A tryptophan in a loop of bacterial NADH-quinone oxidoreductase subunit NuoE was the landmark of the site explored here, a surface that also included nonpolar side chains and a helical region rich in charged ones. The binder was a helical miniprotein of 64 residues.

Target sequence: MLSEEERREIGEDLEHTPTREAATIDALKVVQRHRGWVSDEAMEDIAGELGISTAELERVATYYNLIFRQPVGKHVIFVCDSISCYLTGQESVMEYLMRKLDIKLGETTTDGQFTLLPTVCLGHCEQAPVMMLDWEIIGNLNEERIDQALADAMAKEGP

Starting binder: GPAELNARAAAMNMKELKQEMYRYFVLKAEAIDSGEPSSYYEFNYMVYDLMYDRHYEEKKAAQQ

A model of the two together, with the target as the first chain:
């Protein structure tokens, strides 16, 4: 069942959303912010609140890939799977991250720190290569900058 | 570029971010309807959406 705060935030968004699809995305995002990810139970709760089927809601959740339908690690990395997003040399940002973190796309490191997810083209070829880490877009990547960004994220945990 | 967009988004409060998200969502839809490229608008929507989430998390952490 949606919490009082979840319902309030969804209701506030509904007053201003320009389209039904935007409202659906907003509701999914509200619940994800509160719960960390959107479980099957959460999908039923949201569908009931919006008065739509769970099938319709799942379609939107699948289409907009910033909706987490499984638990994620403490830090989330979004990386473009486009061939145009390469590091200097022959390796893509995605390939480097999989090798560096020893995981595949969609997986979380064994220490629970990083989840690596694919995303659509980030649209900034002049700043390529790019990735997103914890809601920040980081461009002009090389191996050193990637390593530093990962290290900085880990350091924010404190001792 | 991305650095300028990041700085602009970072200067906005959560209400302003939501308004920009909706503005770019509509621009995206209009571009699709007219057969124009929509990727610029989709990217802007995503940046403002992600910045909104960052502010939300910062506000939540500050209340703890």

Every structure and outcome below reflects how a computational model saw the interface, and none came from an experiment. Each variant carried one mutation and was compared with the parent, meaning the best design up to that point, which was replaced only when a variant outperformed it.

Changing methionine 46 to isoleucine, in the binder's third helix, put the variant behind in the prediction. The methionine had rested against the target's Leu66 and Met132, whereas the isoleucine variant could not be placed reliably. Both side chains are nonpolar, so the difference may lie in shape: isoleucine is shorter and branches next to the backbone.

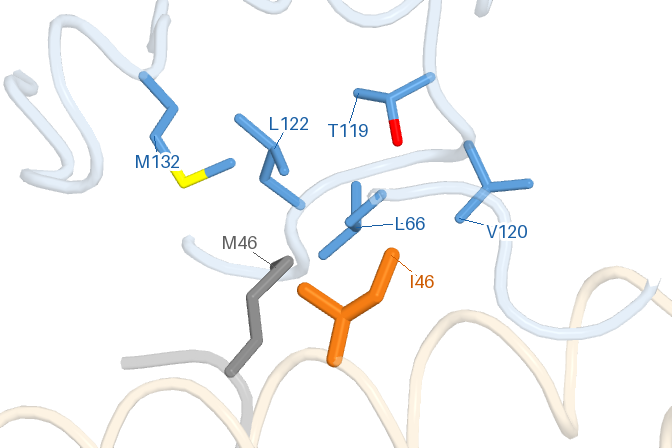
Methionine 46 to isoleucine near target Leu66 and Met132, with the old side chain in gray, the new one in orange and target residues in blue. Dashes in these pictures mark polar contacts in a single prediction; a bond that most other predictions lack is treated as absent in the text.

Phenylalanine 43 to glutamine, on the same helix, left the prediction about level. The ring had touched the target's Leu122, His124 and Ile137, while the glutamine hydrogen-bonded to the backbone of target Cys121. The binder shifted, and its Asn6 traded the backbone of target Ile137 for that of Leu122 and Gly123. The new polar contacts may have offset the lost packing.

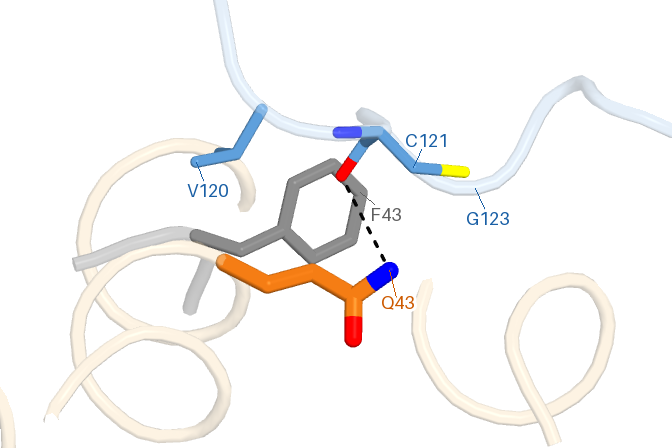
Phenylalanine 43 to glutamine near target Val120, Cys121 and Gly123, with the old binder laid onto the new pose.

Mutating tyrosine 22 to arginine, in the second helix, gave what was expected to be a weaker binder. The tyrosine had lain along the target's His16, Thr17, Pro18 and Asp26, hydrogen-bonding to the aspartate. Arginine could in principle pair with that acid, but no dependable arrangement emerged to show whether it did.

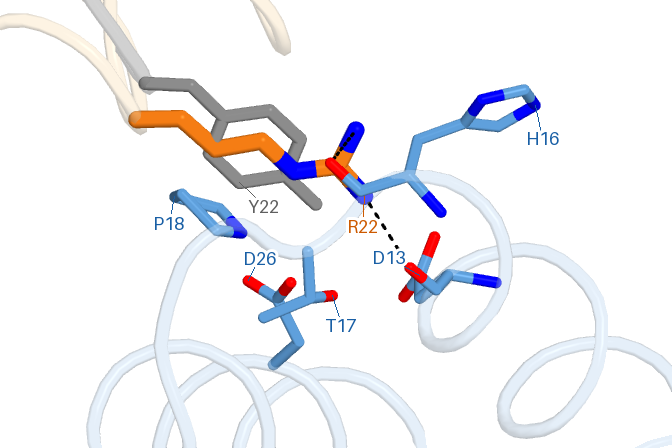
Tyrosine 22 to arginine beside target His16, Thr17, Pro18 and Asp26.

The variant taking aspartate 49 to alanine, in the third helix, came out behind in the prediction. The aspartate had formed a salt bridge with target Lys29 and a hydrogen bond with target Tyr64. A methyl group can do neither, which plausibly explains why the binder's placement became uncertain.

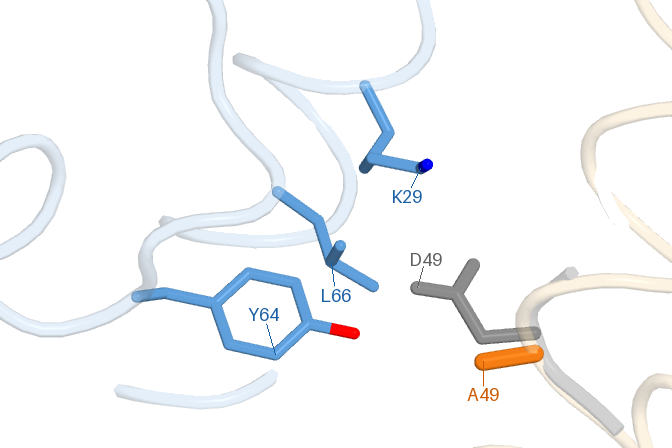
Aspartate 49 to alanine near target Lys29, Tyr64 and Leu66, with the variant laid onto the parent's pose.

Asparagine 6 to glutamate, in the first helix, was predicted to weaken binding. The asparagine had hydrogen-bonded to the backbone of target Ile137, and the variant found no convincing position. An amide can both donate and accept hydrogen bonds, whereas a carboxylate only accepts, so either the lost donor or the added charge may have been responsible.

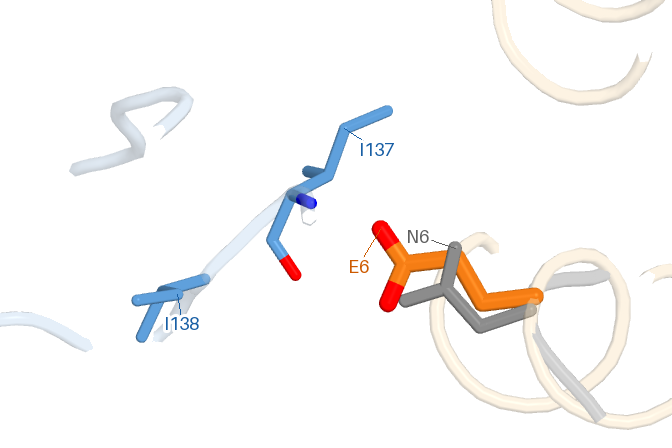
Asparagine 6 to glutamate near target Ile137 and Ile138, with the variant laid onto the parent's pose.

Changing tyrosine 22 to lysine made little difference to the prediction. The lysine kept contact with target His16 and formed a salt bridge with Asp26, but gave up Thr17 and Pro18. Charge pairing may have compensated for the missing ring, although contacts also changed elsewhere. The starting design remained the parent.

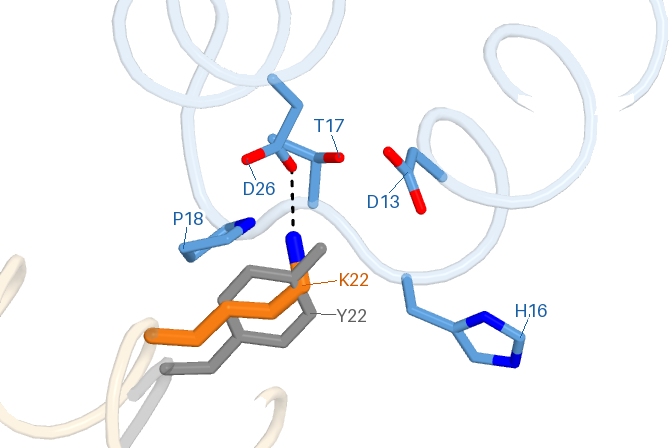
Tyrosine 22 to lysine among target Asp13, His16, Pro18 and Asp26.

With phenylalanine 25 changed to leucine, in the second helix, the design was expected to be a much stronger binder. The ring had sat against the target's Thr19, Glu21 and Ala22; leucine kept Ala22 and reached Ile25 and Tyr64. The smaller, branched side chain apparently fitted better into these more nonpolar surroundings. Elsewhere, binder Lys28 gained a salt bridge to target Glu21 and binder Asn6 a hydrogen bond to the backbone of Trp135, the target's landmark tryptophan, while binder Asp49 lost its bond to target Tyr64. This variant became the parent.

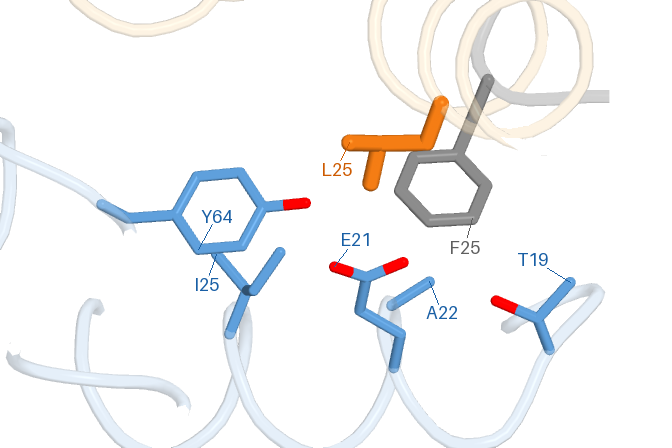
Phenylalanine 25 to leucine with target Thr19, Glu21, Ala22, Ile25 and Tyr64.

Tyrosine 22 to arginine, repeated on the new parent, fell far behind in the prediction. The arginine formed salt bridges with target Asp13 and Asp26 and still touched His16 and Pro18, but lacked the tyrosine's packing against Thr17, Ala22 and Asp26. Added salt bridges thus did not guarantee a gain. Since lysine had been tolerated on the earlier parent, neither positive charge nor loss of the ring fully explains the result.

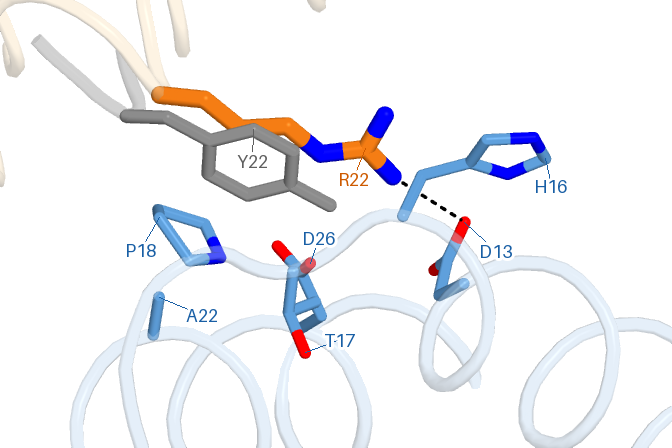
Tyrosine 22 to arginine near target Asp13, His16, Pro18, Ala22 and Asp26.

A weaker binder was also expected from leucine 50 to valine, in the third helix. The leucine had nestled among the target's Leu66, Phe78, Met132 and Trp135. Valine, a carbon shorter, retained only Met132 and Trp135, and the binder moved on the target, suggesting that spanning this hydrophobic patch helped hold it in place.

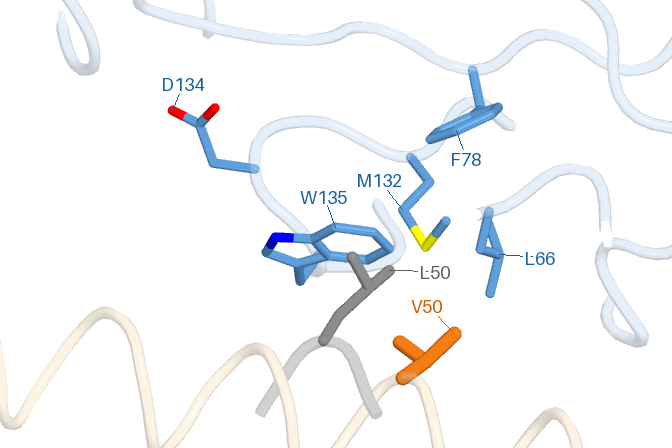
Leucine 50 to valine beside target Leu66, Phe78, Met132 and Trp135.

Leucine 50 to tyrosine came out far behind in the prediction. The ring kept target Phe78, Met132 and Trp135 but exchanged Leu66 for Asp134, and binder Lys18 lost its salt bridge to target Asp13. Taken with the valine result, this suggested a patch with a narrow preference for size and shape, poorly suited to a bulky ring with a polar tip.

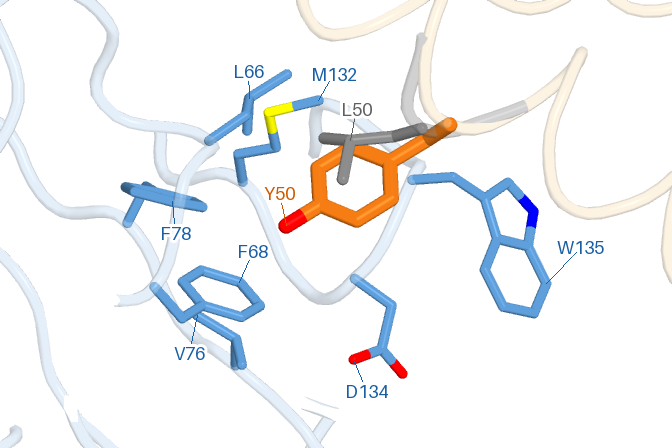
Leucine 50 to tyrosine among target Leu66, Phe78, Met132, Asp134 and Trp135.

Mutating alanine 3 to leucine, in the first helix, moved the design ahead in the prediction. The backbone hydrogen bond from this position to target Gln127 survived, and the longer side chain now leaned on Gln127 and Ile137. That added packing seems to have outweighed the contacts lost between binder Pro2 and target Gln127, and between binder Val47 and target Ile137. Leu3 was carried forward alongside Leu25.

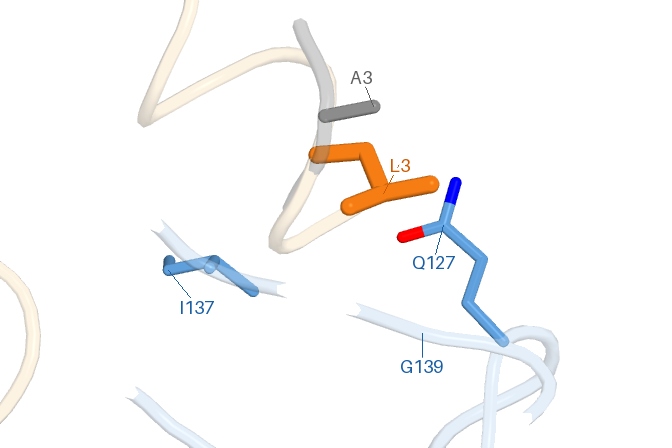
Alanine 3 to leucine with target Gln127, Ile137 and Gly139.

Glutamate 57 to isoleucine, late in the third helix, roughly tied with the parent in the prediction. The glutamate had only grazed target Arg33, and the isoleucine merely brushed target Trp135. The position was probably too peripheral for either to contribute much.

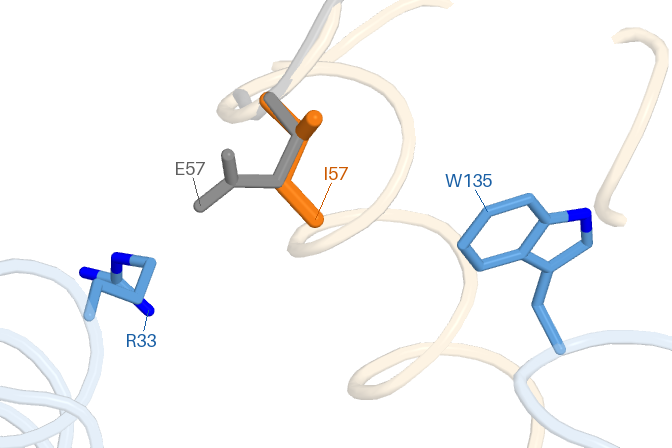
Glutamate 57 to isoleucine near target Arg33 and Trp135.

Proline 2 to serine, at the start of the first helix, was expected to make a weaker binder. The proline had rested on target Ile137; the serine instead hydrogen-bonded to target Glu126 and the backbone of Gly123. The binder shifted, and its Leu3 lost hold of target Gln127 and Ile137, a cost the new bonds apparently did not repay.

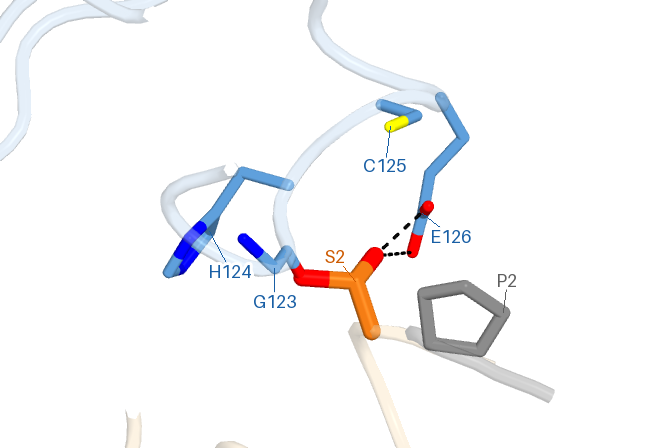
Proline 2 to serine near target Gly123 and Glu126, with the old binder laid onto the new pose.

The prediction was essentially unchanged by aspartate 49 to glutamate. The longer acid preserved the salt bridge to target Lys29 and the contact with Leu66, and also paired with target Arg33. Set beside the alanine variant, this suggested that negative charge mattered more here than exact length. The parent kept its aspartate.

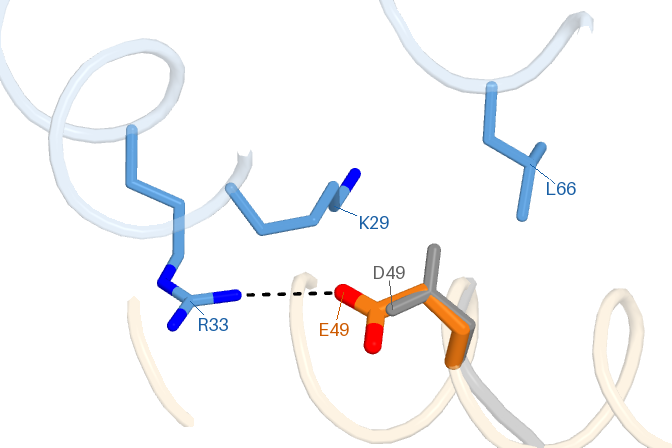
Aspartate 49 to glutamate beside target Lys29, Arg33 and Leu66.

Changing proline 37 to serine, in a binder loop, also gave a prediction on a par with the parent. Neither residue made lasting contact with the target, consistent with a position outside the interface.

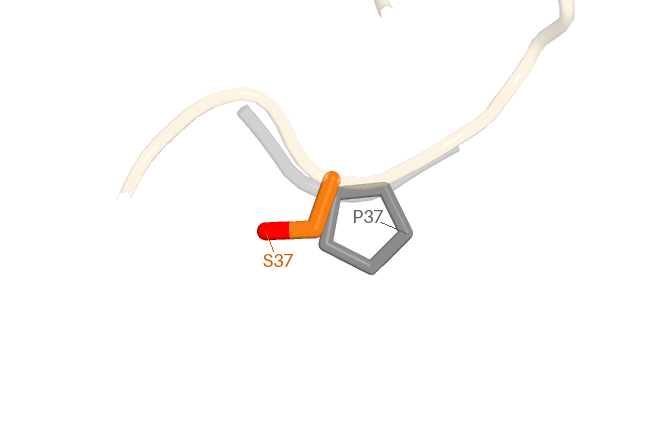
Proline 37 to serine, with no target residue close enough to be drawn.

Lysine 28 to phenylalanine, in the second helix, came out behind in the prediction. In this parent the lysine lay against target Tyr63 and hydrogen-bonded to Tyr64. Phenylalanine touched both rings but could not make that bond. Losing it, or losing a positive charge near target Glu21, may have cost more than the aromatic contact returned.

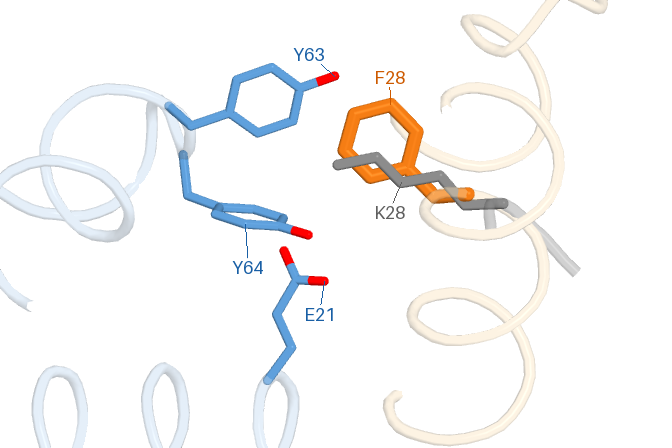
Lysine 28 to phenylalanine with target Glu21, Tyr63 and Tyr64.

The best design overall combined phenylalanine 25 to leucine with alanine 3 to leucine. Its interface was modelled with confidence, and it was expected to be a much stronger binder than the starting design.

Final binder: GPLELNARAAAMNMKELKQEMYRYLVLKAEAIDSGEPSSYYEFNYMVYDLMYDRHYEEKKAAQQ

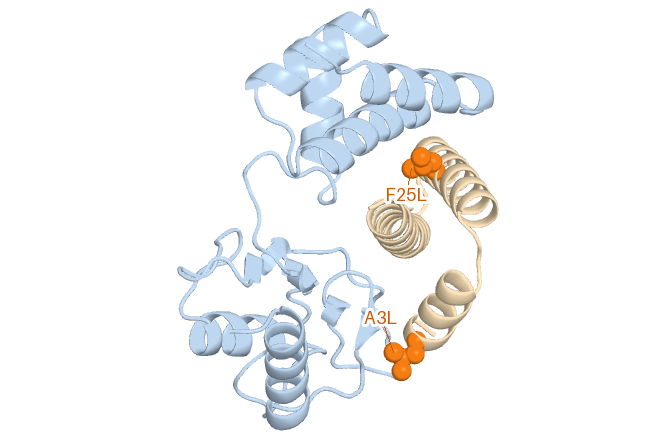
The whole final complex, with the target in pale blue, the binder in pale orange and the changed side chains, Leu3 and Leu25, as orange spheres.

For this target, the predictions favored nonpolar side chains of well-matched size: binder Leu25 against target Ala22, Ile25 and Tyr64; binder Met46 and Leu50 over the patch around target Leu66 and Phe78; and binder Pro2 and Leu3 on target Ile137. Around these they favored specific polar partners, namely binder Asn6 on the backbone of target Trp135 and Ile137, an acid at binder position 49 facing target Lys29, and binder Lys28 beside target Tyr64. Tyrosine suited binder position 22, opposite target Asp26, with lysine a level alternative in the starting design. Binder positions 37, 43 and 57 tolerated the single mutation tried at each. The predictions argued against arginine at 22, isoleucine at 46, valine or tyrosine at 50, serine at 2, and replacing the polar partners with glutamate at 6, phenylalanine at 28 or alanine at 49.